Side-chain recognition between a minibinder and a transcriptional regulator

The target was a transcriptional regulator, possibly a single domain of it: MATDQLSLVFQALADPIRRAILTRLTNGDATVAELAEPFNVTQPAISRHLKVLETAGLISRSRRATARLSHLEAEPLRDVTTWLARYQRFWDESHERLDELLAALQNNRQDDPDRAEAVSMKGNEDG

The starting minibinder was: SLEDLSFEELFEISKDNPKPSLAFIDGNIGMMEYLKEKGIKPKSEEEALKIFKKFFKKALKEIN

In silico complex, binder last:
């Protein structure tokens, strides 16, 4: 997989809400409303998360009657697990690269670099 | 049991199934964040595996 696509998948997975959405989808397809309820998050916010997941190829969408369903696409998960398995086996060699990966995951969660003053809960909702 | 599995074996049982794959990913992220927060490095692959297994099992439990 090209580096840019794997980076998109990692960026999509950096948000714990997005990982929780994927976990729910392992139990079956879901609508935006069904996904929003357990996280106490608005449906527009869930829709934004789903767009990020869809752009990364982690979900697809379909229609069933009047409802739009999100479906988990597992193939990019395999690419990520494969990449992580390589670094697990060479932990000592990979520490500097793991720091770089963790920094990239942190940067994706903080989309507003000009306001570090509001440290409370803002970063999680910009997703 | 999971306690007897190597990194490679844990990857192999995870790679083709979405639930264990997500647990594998969550386990790695959790371990990385833990090690960075504590400012520690595992002294060996065996110690790293032990730490990973704690996070992996926690993630599997939360998925179920």
């Amino acid at each position: 997989m090209a580096t840019d696509q794997l980076s998109l998948v990692f960026q999509a997975l950096a948000d714990p809400i997005r990982r929780a959405i994927l976990t729910r989808l392992t139990n079956g397809d879901a609508t935006v409303a069904e996904l929003a309820e357990p996280f106490n998050v608005t449906q527009p916010a869930i829709s934004r998360h789903l767009k990020v997941l869809e752009t990364a190829g982690l979900i697809s969408r379909s229609r069933r009657a009047t409802a739009r369903l999100s479906h988990l696409e597992a193939e990019p998960l395999r690419d990520v697990t494969t990449w992580l398995a390589r670094y697990q086996r060479f932990w000592d060699e990979s520490h500097e690269r793991l720091d770089e990966l963790l920094a990239a995951l942190q940067n994706n969660r903080q989309d507003d670099p000009d306001r570090a003053e509001a440290v409370s809960m803002k970063g999680n909702e910009d997703g | 049991s999971l306690e007897d599995l190597s990194f490679e074996e844990l990857f192999e049982i995870s790679k083709d199934n979405p639930k264990p794959s997500l647990a594998f990913i969550d386990g790695n992220i959790g371990m990385m964040e833990y090690l960075k927060e504590k400012g520690i490095k595992p002294k060996s692959e065996e110690e790293a595996l032990k730490i990973f297994k704690k996070f992996f099992k926690k993630a599997l439990k939360e998925i179920n």

All structures were computer models, and all binding outcomes were predicted from them rather than measured.

1. The binder mutations F7Y and P18M were likely, relative to the starting parent sequence, to be strongly detrimental to binding. Binder F7 in helix 1 had rested against target Q88, and binder P18 in helix 2 against target L72. The mutant could not be placed reliably on the target, so neither the added hydroxyl nor the loss of the rigid proline could be singled out.

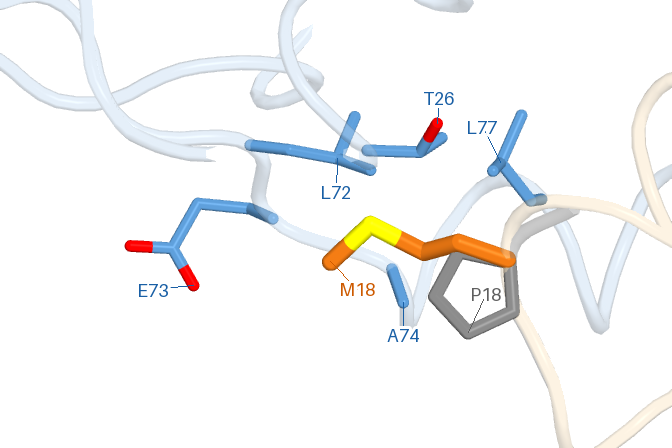
P18M, overlaid on the earlier pose near target T26, L72 and A74, with the old side chain gray, the new one orange and target residues blue. Each close-up shows one of several predicted models, with close polar atoms joined by dashes; the discussion ignores those that don't recur across predictions.

2. Taken on its own, L49I appeared to disfavor binding in the prediction. Binder L49 in helix 3 had made no stable contact with the target, yet the mutant had no dependable binding pose. The contacts did not explain this, and the parent sequence was kept.

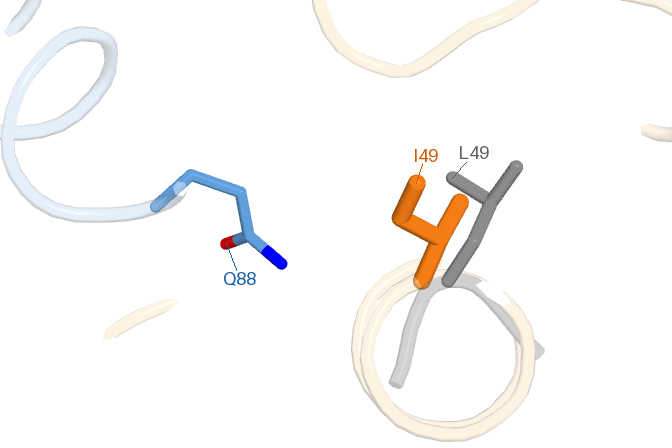
L49I in the binder, shown with target Q88.

3. Given F7Y, D26F and N28H, binding was expected to be greatly improved, and this mutant became the parent sequence. Binder Y7 reached target A85 and W91 as well as Q88. In helix 2, F26 replaced a salt bridge to target R19 with packing, plausibly because an aromatic face suits the flat, charged end of arginine. Binder H28 stayed against target L84 but lacked the asparagine's hydrogen bond to Q88. Binder I25 and I29 gained target L77 and L13, respectively, while some packing on target L72, T81 and A85 lapsed. Better nonpolar fit may have outweighed the lost polar bonds, though no single mutation could be credited.

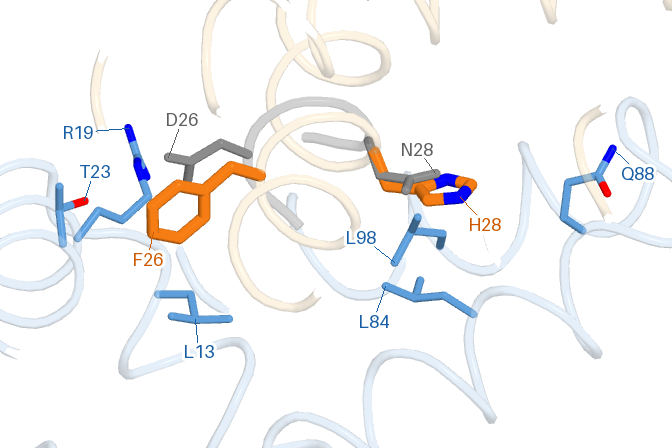
N28H and D26F, with target residues including R19, L84 and Q88.

4. Predicted affinity after A48Y was essentially unchanged. Binder A48 in helix 3 had lain against target W91, whereas the tyrosine met target Q88, and binder M31 also lost contact with W91. The larger ring seemed only to trade one contact site for another, and it was not carried forward.

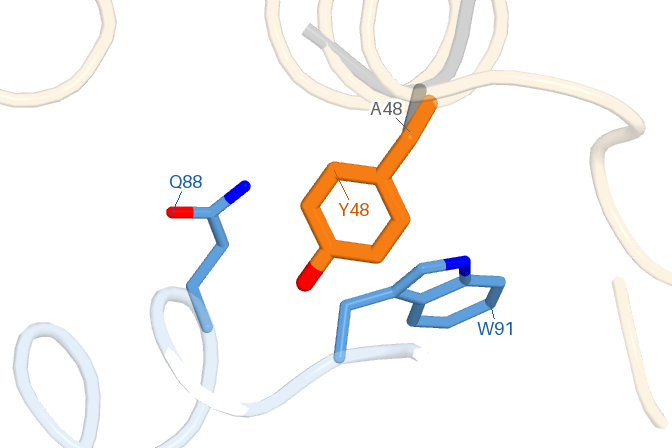
A48Y beside target Q88 and W91.

5. K19S with I25Q was predicted, relative to the parent sequence, to be highly detrimental. In binder helix 2, K19 had touched target T26 and hydrogen-bonded to N27, while I25 had nestled among target L77, V80 and L84. No convincing complex emerged for the mutant. Burying an amide among hydrocarbon side chains was probably costly, although the loss of the lysine could also have mattered.

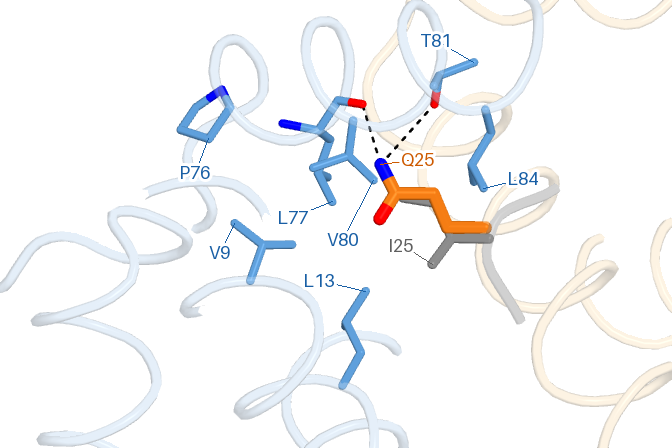
I25Q among target residues including L77, V80 and L84.

6. Taken together, L22I, L35I and A48S appeared to weaken modeled binding. Binder I22 kept the leucine's contacts with target L22 and L77 and added T26. Binder I35 only grazed target H95, and binder S48 remained against target W91. These contacts offered no clear reason for the decline, and touching more of the target had brought no benefit.

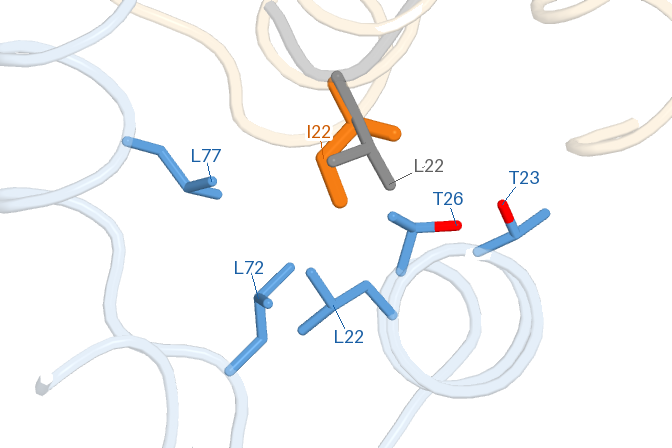
Binder mutation L22I, with target residues including L22, T26 and L77.

7. Given D16K, F24I and I29T, the model anticipated sharply diminished binding. Binder D16, in a loop, had formed a salt bridge with target R78, while F24 and I29 in helix 2 had covered target T81 and L13, respectively. The mutant's placement was uncertain. A lysine would be expected to repel the arginine, and the other two mutations reduced nonpolar surface, so any of the three could have contributed.

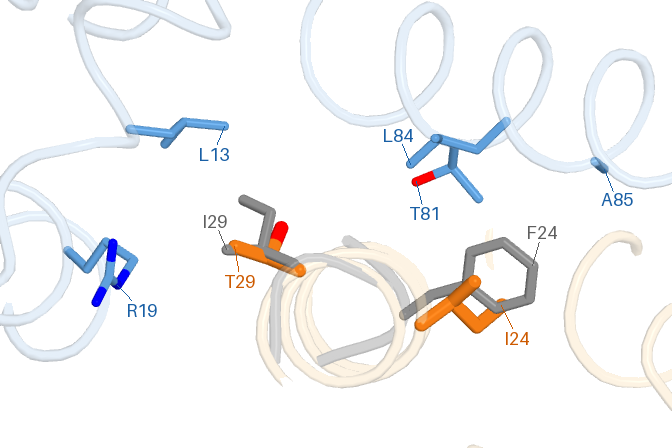
F24I and I29T, overlaid on the earlier pose near target L13, T81 and L84.

8. Computed affinity after I25V was reduced. The binder's valine still met target V80 and L84 but no longer reached L77. Both side chains are nonpolar and beta-branched, so this isolated mutation suggested that the extra carbon of isoleucine helped fill the hydrophobic patch.

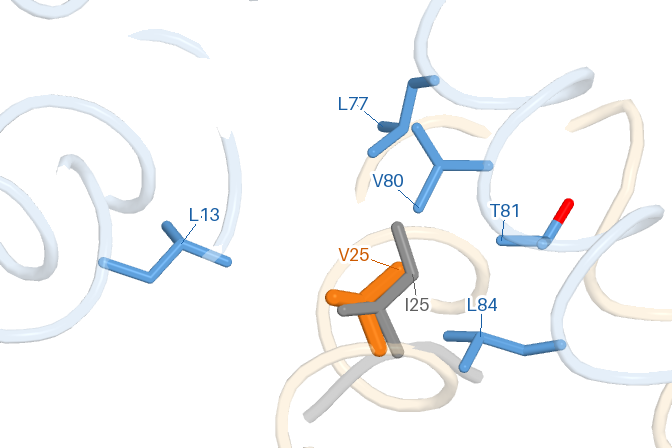
I25V facing target L77, V80 and L84.

9. Y7E, F11L and I25L were likely, compared with the parent sequence, to impair binding severely. In binder helix 1, E7 kept target A85 but lost Q88 and W91, while L11 kept target T81 and T82 but lost A85. Binder L25 met target L13, V80 and T81, giving up L77 and L84. The binder moved, and its F24 picked up target A85. Removing two aromatic rings and altering the branching at position 25 may together have spoiled the fit.

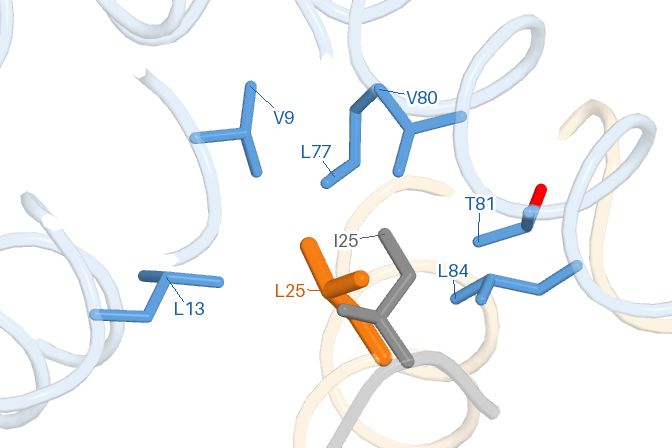
I25L, with target residues including L13, V80 and T81.

10. As a set, H28G, K43A and K54E appeared to disfavor binding in the model. Binder G28 merely brushed target L84 and Q88, and neither loop position 43 nor helix 3 position 54 held the target before or after. The pose changed: binder Y7 and E8 met target R89, and binder F24 replaced Y7 on target A85. Glycine plausibly removed packing and loosened helix 2, though the altered charge could also have played a part.

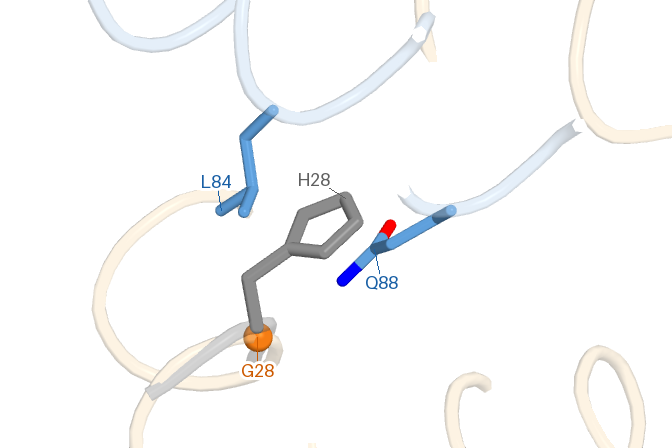
H28G near target L84 and Q88, with the old binder overlaid on the new pose.

11. Given F26N, L35K and K36Y, much weaker binding was expected. Binder N26 hydrogen-bonded to target R19 where the ring had packed. Farther along helix 2, K35 skimmed target W91 and D92, and Y36 lost the lysine's marginal contacts with target D99 and A103. The binder shifted, its P18 gaining target L72 and its I25 losing target L77. A hydrogen bond to R19 may have been a poor substitute for aromatic packing, but that exchange was not tested alone.

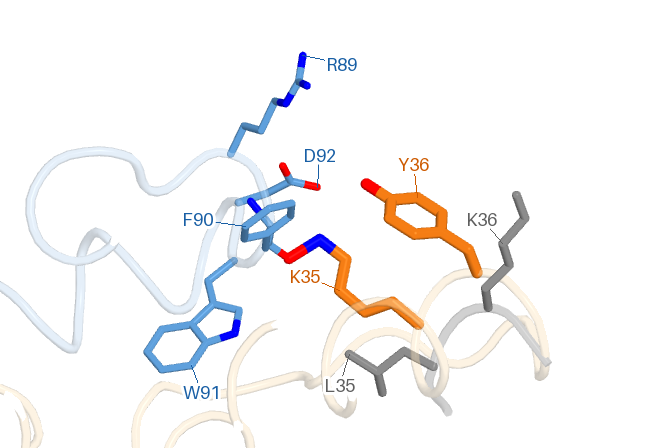
K36Y and L35K, shown with target W91 and D92 and the old binder overlaid on the new pose.

12. Predicted affinity after D16V, F26W and K36E was greatly reduced. No trustworthy pose was obtained. Valine could not preserve the binder's salt bridge to target R78, tryptophan may have been too bulky beside target R19, and glutamate put a negative charge where binder K36 had approached target D99. Their effects could not be separated.

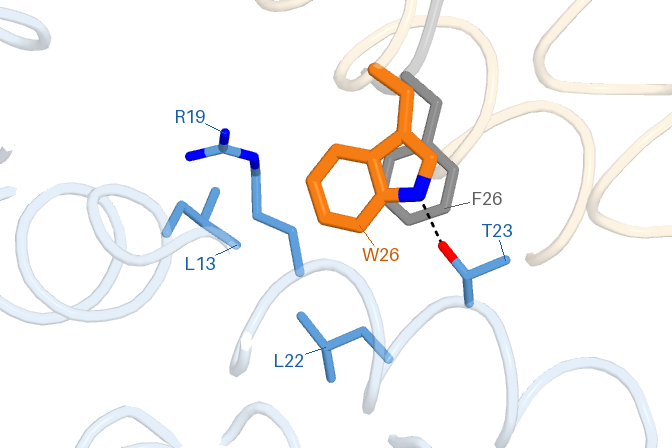
F26W near target L13, R19, L22 and T23.

13. E45L was likely, relative to the parent sequence, to be detrimental to binding. Binder E45 in helix 3 had made glancing contact with target R89, whereas the leucine lightly touched target Q88 in a shifted pose. A weak charge attraction may have been lost, but such faint contacts explained little.

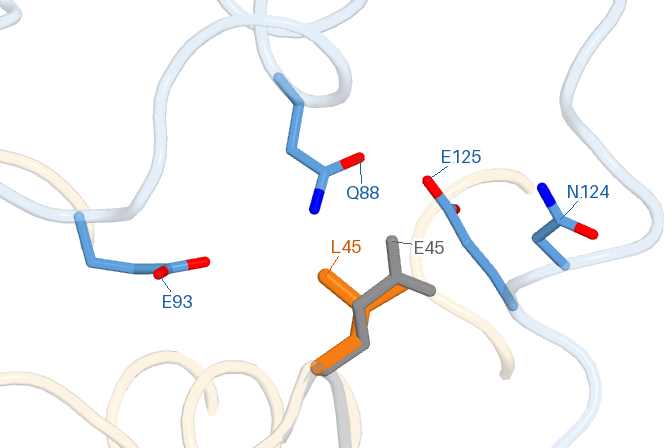
E45L, shown with target Q88 and E93 and the old binder overlaid on the new pose.

14. Taken on its own, L49I appeared to favor predicted binding, and it entered the parent sequence. Binder I49 just reached target Q88, while binder M31 lost its contact with target W91, which hardly accounted for the gain. The same mutation had been unfavorable in mutant 2, so its effect evidently depended on the background supplied by F7Y, D26F and N28H.

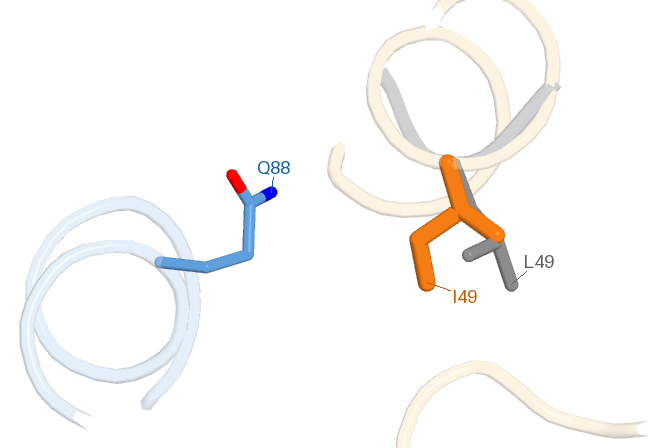
L49I near target Q88, with the old binder overlaid on the new pose.

15. Given Y7E and E45F, the model expected greatly diminished binding. Binder Y7 had lain against target A85 and Q88, whereas E7 only grazed these and R89. New contacts did not compensate: binder F45 met target Q88, binder H28 hydrogen-bonded to it, and binder F24 gained target A85. Together with mutant 9, this suggested that glutamate was a poor replacement for the ring at position 7.

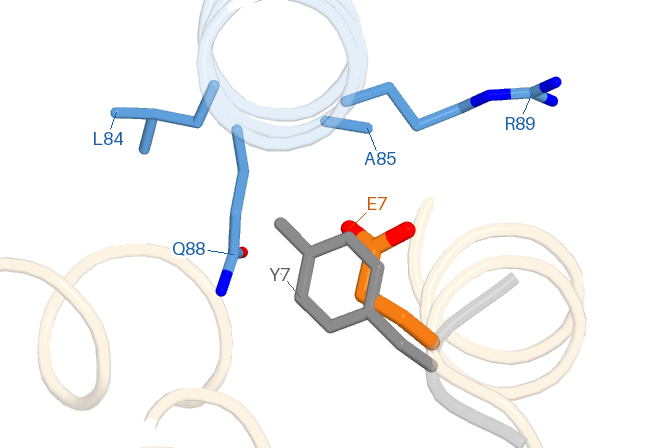
Y7E beside target L84, A85, Q88 and R89.

16. Modeled affinity after Y7T and S21F was far lower. Binder T7 retained target A85 but not Q88. In helix 2, S21 had scarcely touched the target, while F21 pressed against target L77, R78 and T81, with a backbone hydrogen bond to T81. The binder moved, gaining contacts with target L72, A74 and L77, but its D16 lost the salt bridge to target R78 and its F11 left target A85. The large ring may have wedged the partners out of register, compounding the loss of the tyrosine.

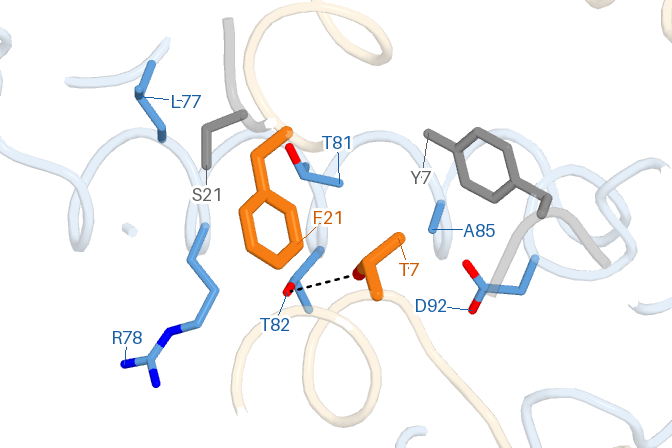
S21F and Y7T near target L77, R78, T81 and A85, with the old binder overlaid on the new pose.

17. P18M with P20K was likely, relative to the parent sequence, to be beneficial for binding, and both were retained. Early in binder helix 2, P18 had only skimmed the target, whereas the longer, flexible methionine settled against target T26, L72 and A74. Binder position 20 made no lasting contact in either form, and binder E33 gained a salt bridge to target R19. Fuller packing or a backbone freed of two prolines could have helped. P18M had also been part of the unfavorable mutant 1, so its value probably depended on context.

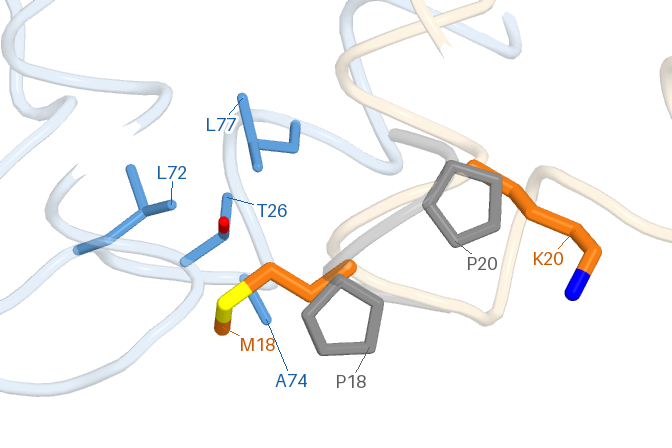
P18M and P20K, shown with target T26, L72, A74 and L77.

The best design overall was mutant 17, which carried F7Y, P18M, P20K, D26F, N28H and L49I. It had a confidently modeled interface and was predicted to bind far better than the starting design. Its sequence was: SLEDLSYEELFEISKDNMKKSLAFIFGHIGMMEYLKEKGIKPKSEEEAIKIFKKFFKKALKEIN

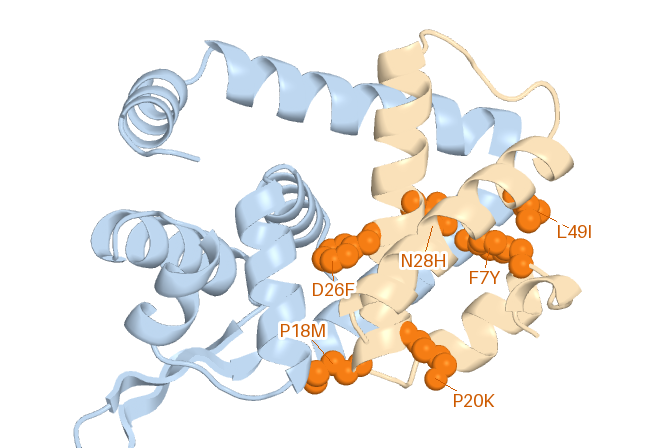
The final complex, with the target pale blue, the binder pale orange and side chains that differ from the start as orange spheres.

The predictions favored a largely nonpolar face on binder helix 2. The clearest preference was for isoleucine at 25, against target L77, V80 and L84, where even valine fell short. Around it, binder M18 covered target T26, L72 and A74, binder L22 met target L22 and L77, and binder I29 met target L13. The favored designs also placed rings at binder positions 7, 11, 24 and 28, along the target helix from T81 to Q88, and phenylalanine at 26 against target R19. Polar contacts joined binder D16, K19 and E33 to target R78, N27 and R19, respectively, while binder P42, E45 and A48 lay against target W91. Isoleucine at binder position 49 was favored only after other mutations were in place.

The predictions disfavored mutants that shortened or made polar the side chain at binder position 25, removed the interface rings or the acid at 16, or added bulk at 21 or beyond phenylalanine at 26. Most of these preferences were inferred from combined mutations. Overall, the models favored side chains that fitted the existing pose over those that gained contacts while displacing it.